Fitting a nanobody to a class IV adenylate cyclase

How does a binder cover an oily surface that has charged groups scattered around it? This site on the class IV adenylate cyclase of Ignavibacterium sp. spreads phenylalanines and leucines over a helix and several strands, among aspartates and lysines. Burying the former releases water, while burying the latter without a partner costs energy. Every structure here is computed, and every statement about binding is inferred from those models, never measured.

Target sequence: MARNLEIKVKLDSNKRIKKILSTNNIKLAEVLKQKDIYYKVKEGLLKLRIENGTQTLIFYNRNEKSKKRWSDYFLLDINSPDAEKFLDKFLKRIVEVKKIRKLYLHDNTRIHLDRVDKLGYFLELETRVLNGLRDAEKRFNYLVELLELKKYPELRDTYRNLLIRELK

Starting nanobody: QVQLQESGGGLVQAGGSLRLSCVASGRELVAQIMVWFRQAPGKERKFVAAILEGFTIYAESVKGRFTISRDNAKNTVHLQMNSLKPEDTAVYYCHSLDLAEAKSYWGKGTQVTVSS

The two are predicted to dock like this:
């Protein structure tokens, strides 16, 4: 199983990043409207992801001791516009994360420019390991430097957790 | 453990009907979400319908044509498929999602073939 190199940073706005992407001819591939609804479960993490008219039920067990890199999970397409209403009948919501994600693609790296309701702007890189780790590191570090990501605070927590703190 | 066995597949002409059954053993289905998925050749599994406690939801492509139902006395879930189309051709899988145990179980599948 190949691993990804990832970083997520907090932005003050998306203007500077969009200018750099445009100047370097890195084009917008897709705009994703995502709503993640997290439900109360005994262990792990259960969420319904609603994304551009598709609905996916995602469960995974996050191992807190292993620094949250890998977890066991299952992924079920429950692709119905009524999925949210259906699950609300018997599951209790913890929190909802709502965002607009602008996806850019460059050299097998996904660049996510996120606007997250109530939290603001973020950028995430995901570089897939395809031809060994050194190749992936070169591709990843190129974008870290191009976008000057070290200027921004790295997000060490999930949007879910940030929003939970704001609820109380 | 839950074991799921589908039945009722077969060959049918377009416009026809089939009724699939999924029988569970090992645990009662009442407290579990039961789901039908289908997989056409060379494609990913796709959601068809789900049921829990009498509430049902459907994929848009089958709404109005397919009906999921549950017979708790027989520990069985059914999928009534009407007005079948060639694009409904797939292996149909029964799936049980146990939210209390955070586990999922799959049946072995039953082939449905709709001739044009």

Residues are numbered sequentially along each chain, not by an antibody scheme. All edits are in the binder, and each candidate is compared with the reference, the best design so far.

1. What happens with p.Leu52Phe and p.Ile57Pro, both in CDR2? Predicted affinity decreases sharply. In the reference, binder Leu52 rests on target Phe86 and Phe90, and binder Ile57 on target Ile78, Ser80, Asp82 and Phe86. The candidate cannot be placed reliably. Proline may distort the backbone, but the two edits cannot be separated.

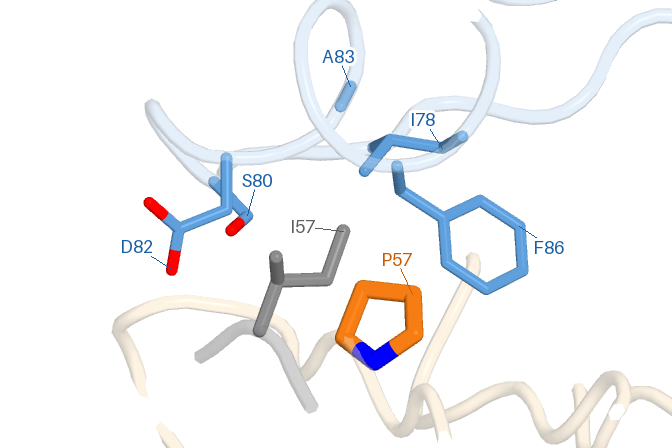
p.Ile57Pro beside target Ile78, Ser80, Asp82 and Phe86, with the old side chain gray, the new one orange and target residues blue. Only one of the repeated predictions is pictured each time, with dashes for its possible hydrogen bonds; a bond that most other predictions lack is treated as absent in the text.

2. What does p.Ser104Gln do in CDR3? Predicted binding is essentially unchanged. Serine only grazes target Phe74, and the longer glutamine lies against it, but that contact brings no evident gain. The starting design remains the reference.

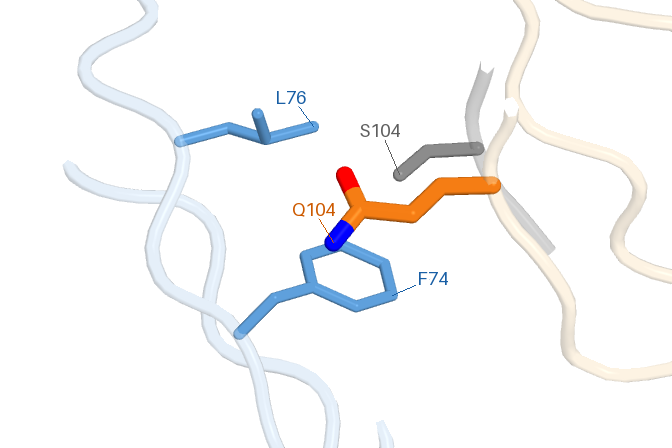
p.Ser104Gln with target Phe74 and Leu76.

3. And if p.Ser104Gln accompanies p.Phe55Tyr and p.Ile57Leu in CDR2? The candidate scores above the reference and replaces it. Binder Tyr55 keeps target Phe86 and Lys89 and adds Phe90. Binder Leu57 trades target Ile78 for Ala83, Gln104 again meets target Phe74, and binder Leu52 leaves target Phe86. Since glutamine alone is neutral, the CDR2 pair probably helps by fitting the helix more closely, though neither is tested singly.

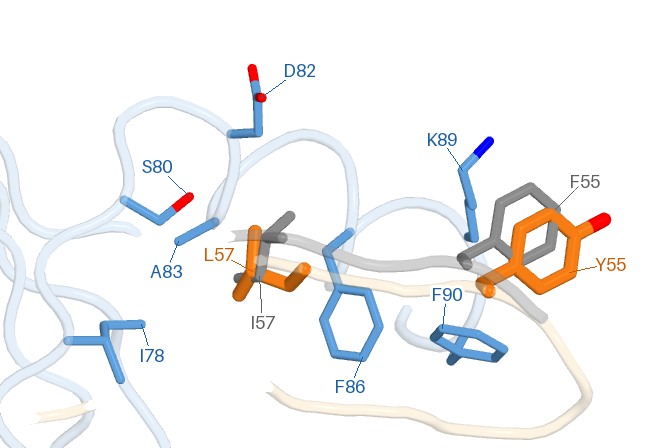
p.Ile57Leu and p.Phe55Tyr with target Ala83, Phe86, Lys89 and Phe90.

4. How do p.Ile51Thr and p.Leu57Ser in CDR2 fare with p.Leu97Ile in CDR3? Predicted binding is greatly reduced, and no dependable complex emerges. In the reference, binder Ile51 merely brushes target Phe86, Leu57 covers the target's Ser80 to Phe86 stretch, and Leu97 lies on target Phe74 and Leu76. Small, polar serine could leave the helix uncovered, although any of these edits may contribute.

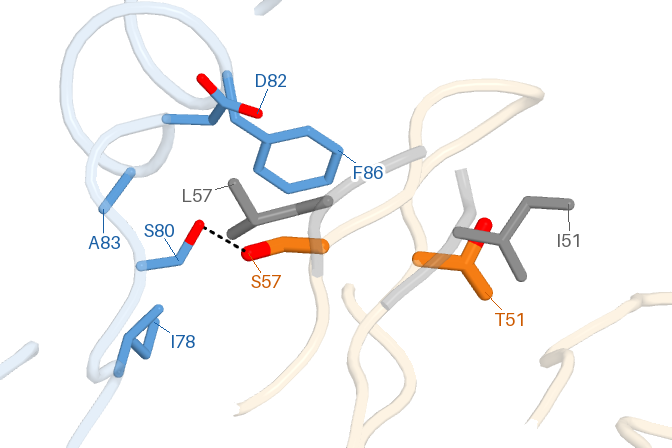
p.Leu57Ser and p.Ile51Thr with target Ile78, Ala83 and Phe86.

5. What of p.Leu52Phe paired with p.Tyr55Lys? This candidate is far inferior by the score. Both positions still touch target Phe90, but Lys55 lacks tyrosine's contacts with target Phe86 and Lys89. The binder shifts: its Leu57 leaves target Ser80 and Ala83, and its Tyr58 loses a backbone hydrogen bond to Ser80. Replacing a ring with a positive charge near target Lys89 is a plausible cause, but Phe52 may share the blame.

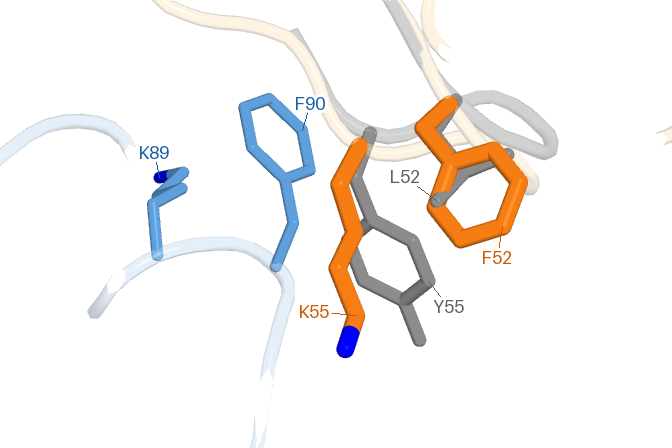
p.Tyr55Lys and p.Leu52Phe with target Lys89 and Phe90, the old binder laid onto the new pose.

6. What does p.Leu52Glu do alone? Predicted affinity decreases steeply. Leucine sits against target Phe90, whereas with glutamate the model finds no trustworthy arrangement. A carboxylate would probably have to shed water here, with only an aromatic ring for company.

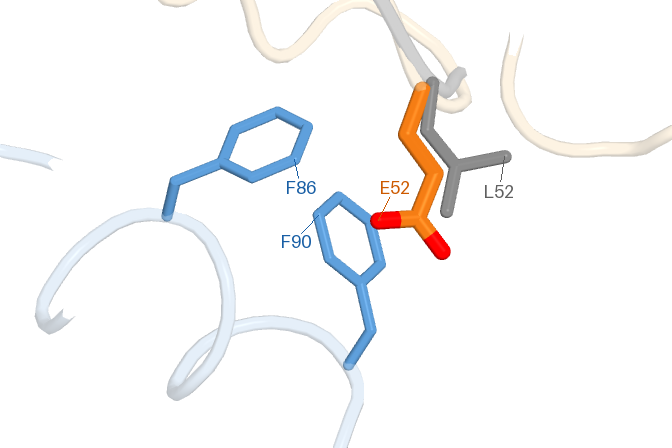
p.Leu52Glu with target Phe86 and Phe90, the variant laid onto the earlier design's pose.

7. How do p.Leu52Trp, p.Thr56Asn and p.Ala59Ser compare? They score about level with the reference, which stays. Binder Trp52 keeps target Phe90 and reaches Phe86. Binder positions 56 and 59 only skim target Phe86 and Asn79, respectively, before and after. Position 52 apparently has room for a large ring, so bulk alone is unlikely to explain the Phe52 results.

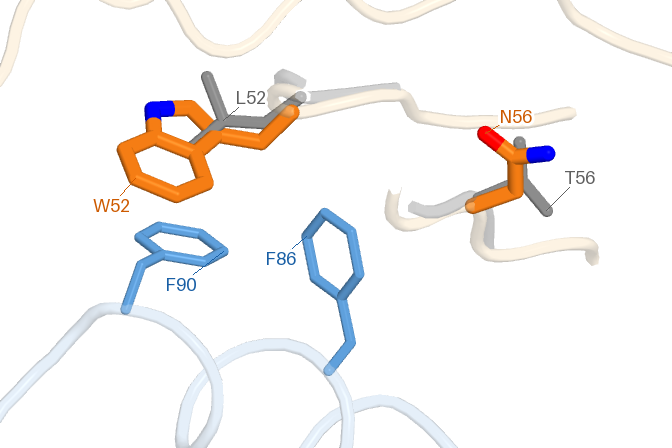
p.Leu52Trp and p.Thr56Asn with target Phe86 and Phe90.

8. What follows from p.Ile33Leu in CDR1 with p.Thr56Ala in CDR2? Predicted binding is improved, and this becomes the reference. Binder position 33 still leans on target Phe86, which position 56 still hardly touches. Elsewhere, framework Phe37 meets target Asp77 and framework Phe47 gains a backbone hydrogen bond to it, while binder Leu99 leaves target Leu46. The pair may let the framework settle against the strand, but neither edit can be credited alone.

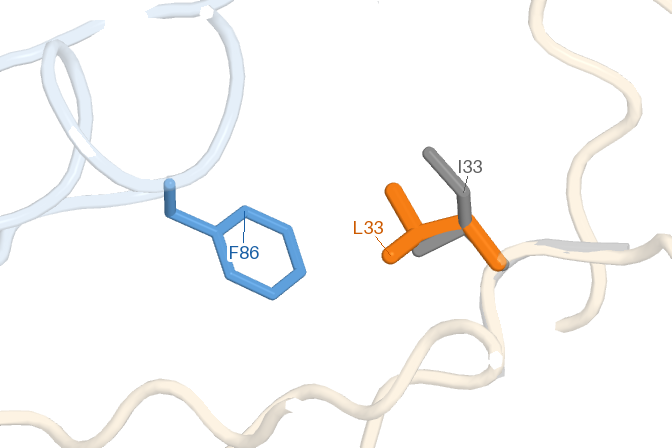
p.Ile33Leu with target Phe86.

9. What is the effect of p.Tyr58Val in CDR2? The candidate scores below the reference. Binder Tyr58 makes a backbone hydrogen bond to target Ser80, while valine holds no lasting contact. Binder Phe37 and Phe47 also lose target Asp77, although binder Leu52 regains target Phe86. Valine offers the same backbone groups, so the tyrosine side chain presumably helps position them.

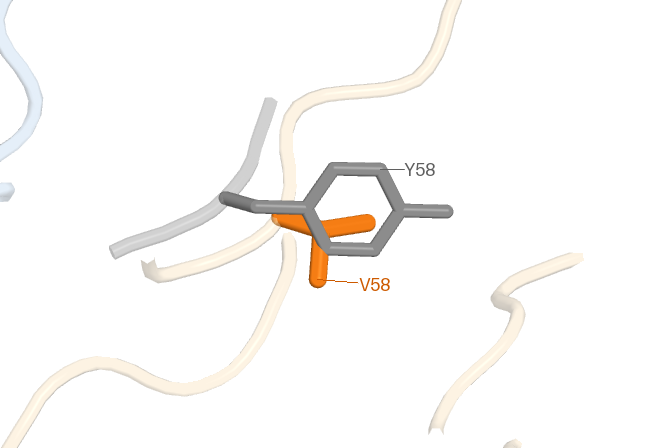
p.Tyr58Val, with no target residue close enough to be drawn.

10. How does p.Leu97Tyr play out in CDR3? Predicted binding is much reduced. Binder Leu97 by now rests on target Phe59, and tyrosine does too. Yet binder Phe37 and Phe47 part from target Asp77, hydrogen bond included. The larger ring may prop the framework away from the strand.

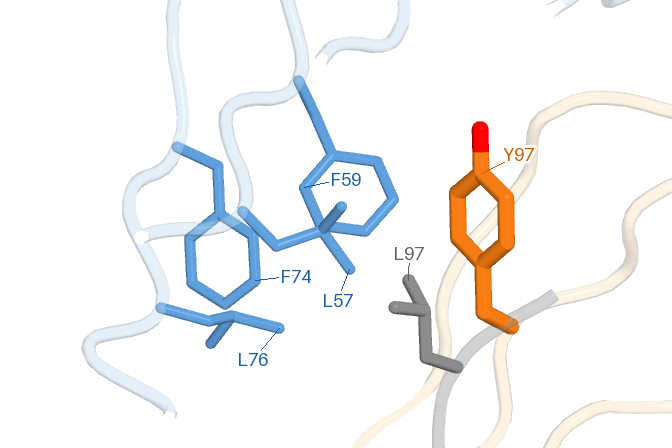
p.Leu97Tyr with target Leu57, Phe59, Phe74 and Leu76.

11. What comes of p.Ala31Asp, p.Glu53Leu and p.Ala100Asp, one in each CDR? Predicted affinity barely moves, so none is kept. Binder position 31 has no stable contact either way, and position 53 stays on target Phe90. Where alanine grazes the target loop, Asp100 hydrogen bonds to the backbone of target Lys42 and Glu43, and binder Glu101 gains a salt bridge to Lys42. Such bonds may only repay the cost of displacing water.

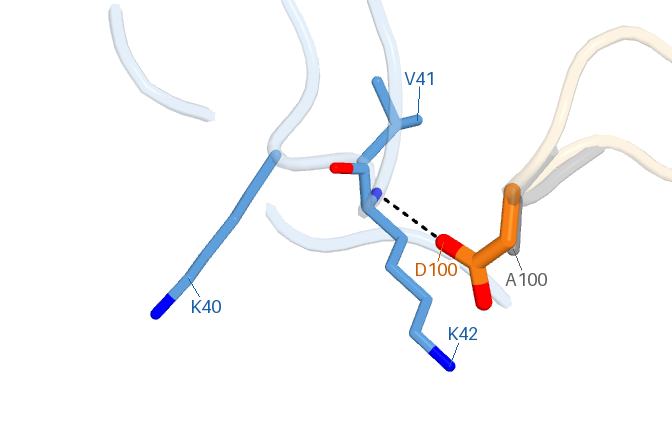
p.Ala100Asp with target Lys40, Val41 and Lys42.

12. What about p.His95Met at the base of CDR3? Predicted binding is effectively unchanged, and the reference stands. Both side chains lie against target Leu76, which suggests that this contact does not depend on histidine's polar ring.

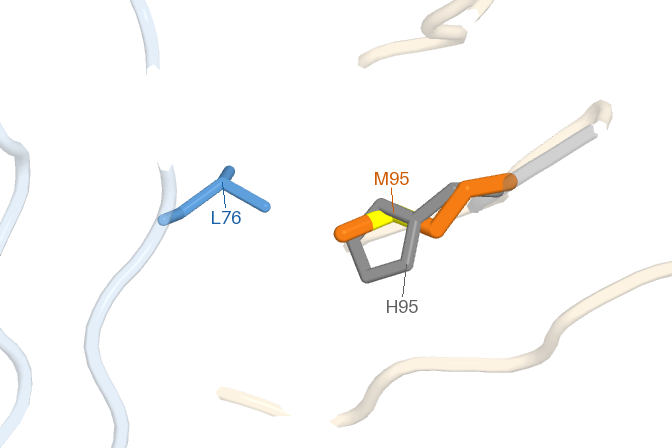
p.His95Met with target Leu76.

13. Where do p.Leu57Tyr and p.Leu97Arg lead? The candidate scores far below the reference and has no convincing docked position. In the reference, binder Leu57 nestles among target Ile78, Ser80, Asp82, Ala83 and Phe86, and binder Leu97 covers target Phe59. Tyrosine may crowd the first spot and arginine may bury a charge in the second, but their effects are not separable.

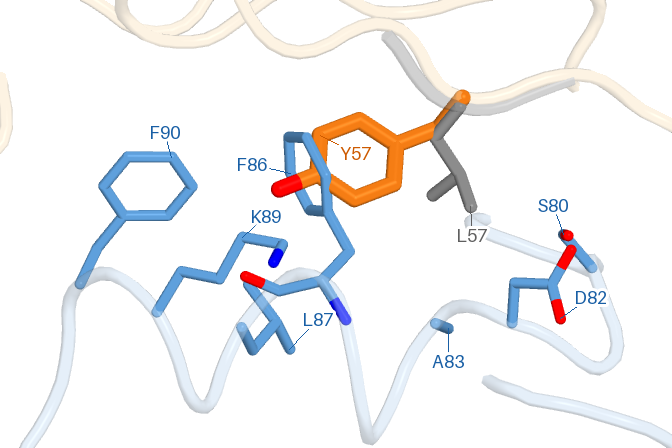
p.Leu57Tyr with target Ser80, Asp82, Ala83 and Phe86, the variant laid onto the earlier design's pose.

14. What does p.Leu99Ile change in CDR3? It is neither superior nor inferior by the score, so leucine stays. The contact moves from target Leu91 to target Phe59, seemingly one nonpolar partner for an equivalent one.

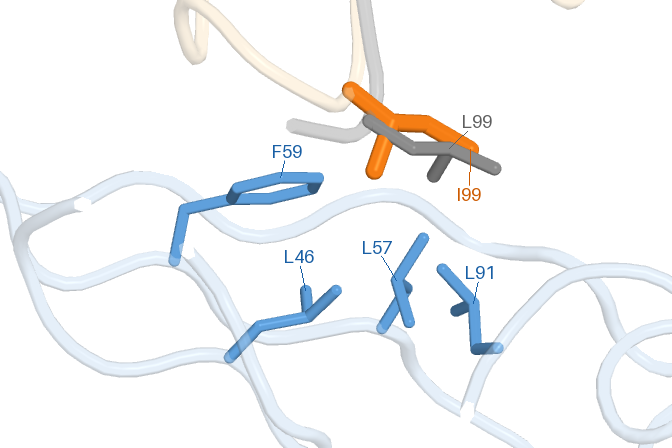
p.Leu99Ile with target Leu46, Phe59 and Leu91.

15. And p.Ala102Leu, further along that loop? Predicted affinity increases, making this the reference. Alanine touches only target Phe59, while leucine also reaches target Val41 and Leu46. Binder Glu101 gains a backbone hydrogen bond to target Asn61, and binder Gln104 comes onto target Phe59. This lone edit probably fills a hydrophobic hollow and steadies the loop.

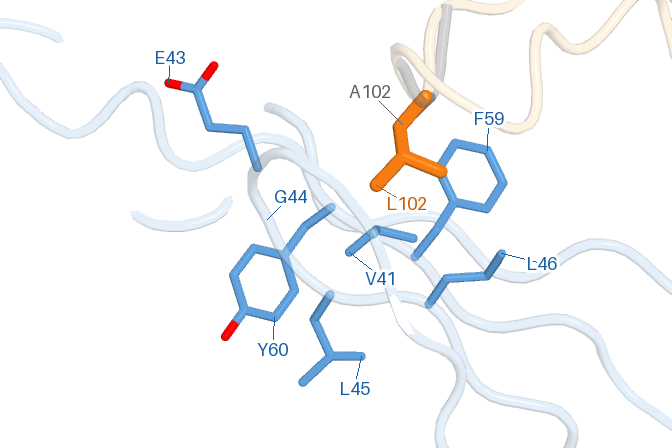
p.Ala102Leu with target Val41, Leu46 and Phe59.

16. What results from p.Leu99Tyr with p.Leu102Pro? Predicted binding is reduced. Binder Tyr99 keeps target Leu91, but Pro102 retains only target Phe59. The Asn61 hydrogen bond and the Gln104 contact vanish, and binder Leu57 leaves target Ile78, though binder Leu97 picks up target Phe74. Proline seems to undo what leucine adds, but tyrosine may contribute.

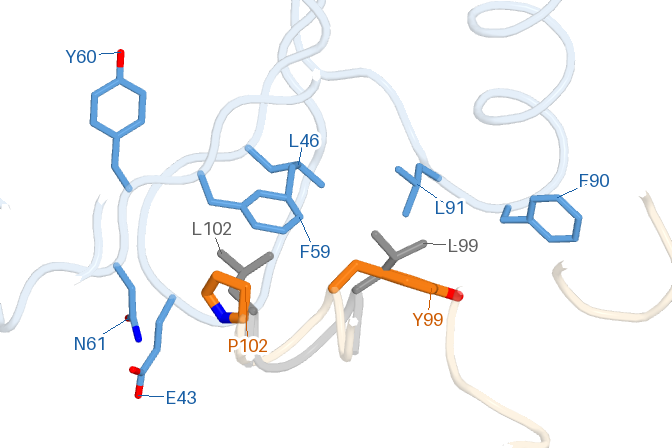
p.Leu102Pro and p.Leu99Tyr with target Leu46, Phe59, Asn61 and Leu91.

The best design overall is candidate 15, which scores far above the start and has a confidently predicted interface. It carries p.Ile33Leu, p.Phe55Tyr, p.Thr56Ala, p.Ile57Leu, p.Ala102Leu and p.Ser104Gln.

Final nanobody: QVQLQESGGGLVQAGGSLRLSCVASGRELVAQLMVWFRQAPGKERKFVAAILEGYALYAESVKGRFTISRDNAKNTVHLQMNSLKPEDTAVYYCHSLDLAELKQYWGKGTQVTVSS

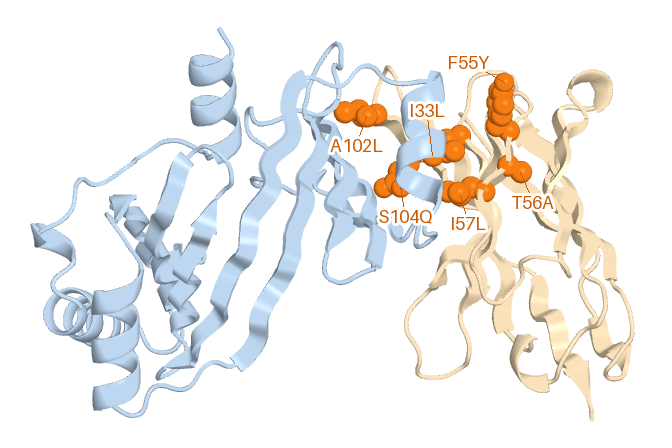
The final complex, with the target pale blue, the binder pale orange and side chains that differ from the start as orange spheres.

What, then, does this target want? On its helix, around Phe86 and Phe90, the predictions favor binder leucines at 33 and 57, tyrosine at 55 and a hydrophobic residue at 52. Around target Phe59, they favor binder leucine at 97, leucine or isoleucine at 99, and leucine at 102 to reach target Val41 and Leu46. Between these patches, binder Phe37, His95 and Trp106 cover target Leu76, while binder Phe47 and Tyr58 make backbone hydrogen bonds to target Asp77 and Ser80, and binder Lys63 pairs with target Asp82.

The predictions argue against binder glutamate at 52, valine at 58 and tyrosine at 97. Phenylalanine at 52, lysine at 55, proline, serine or tyrosine at 57, isoleucine or arginine at 97 and proline at 102 are also suspect, though seen only in combinations. Extra polar bonds at the rim bring no clear computed gain, and the models prefer well-fitted nonpolar side chains that leave the backbone hydrogen bonds intact.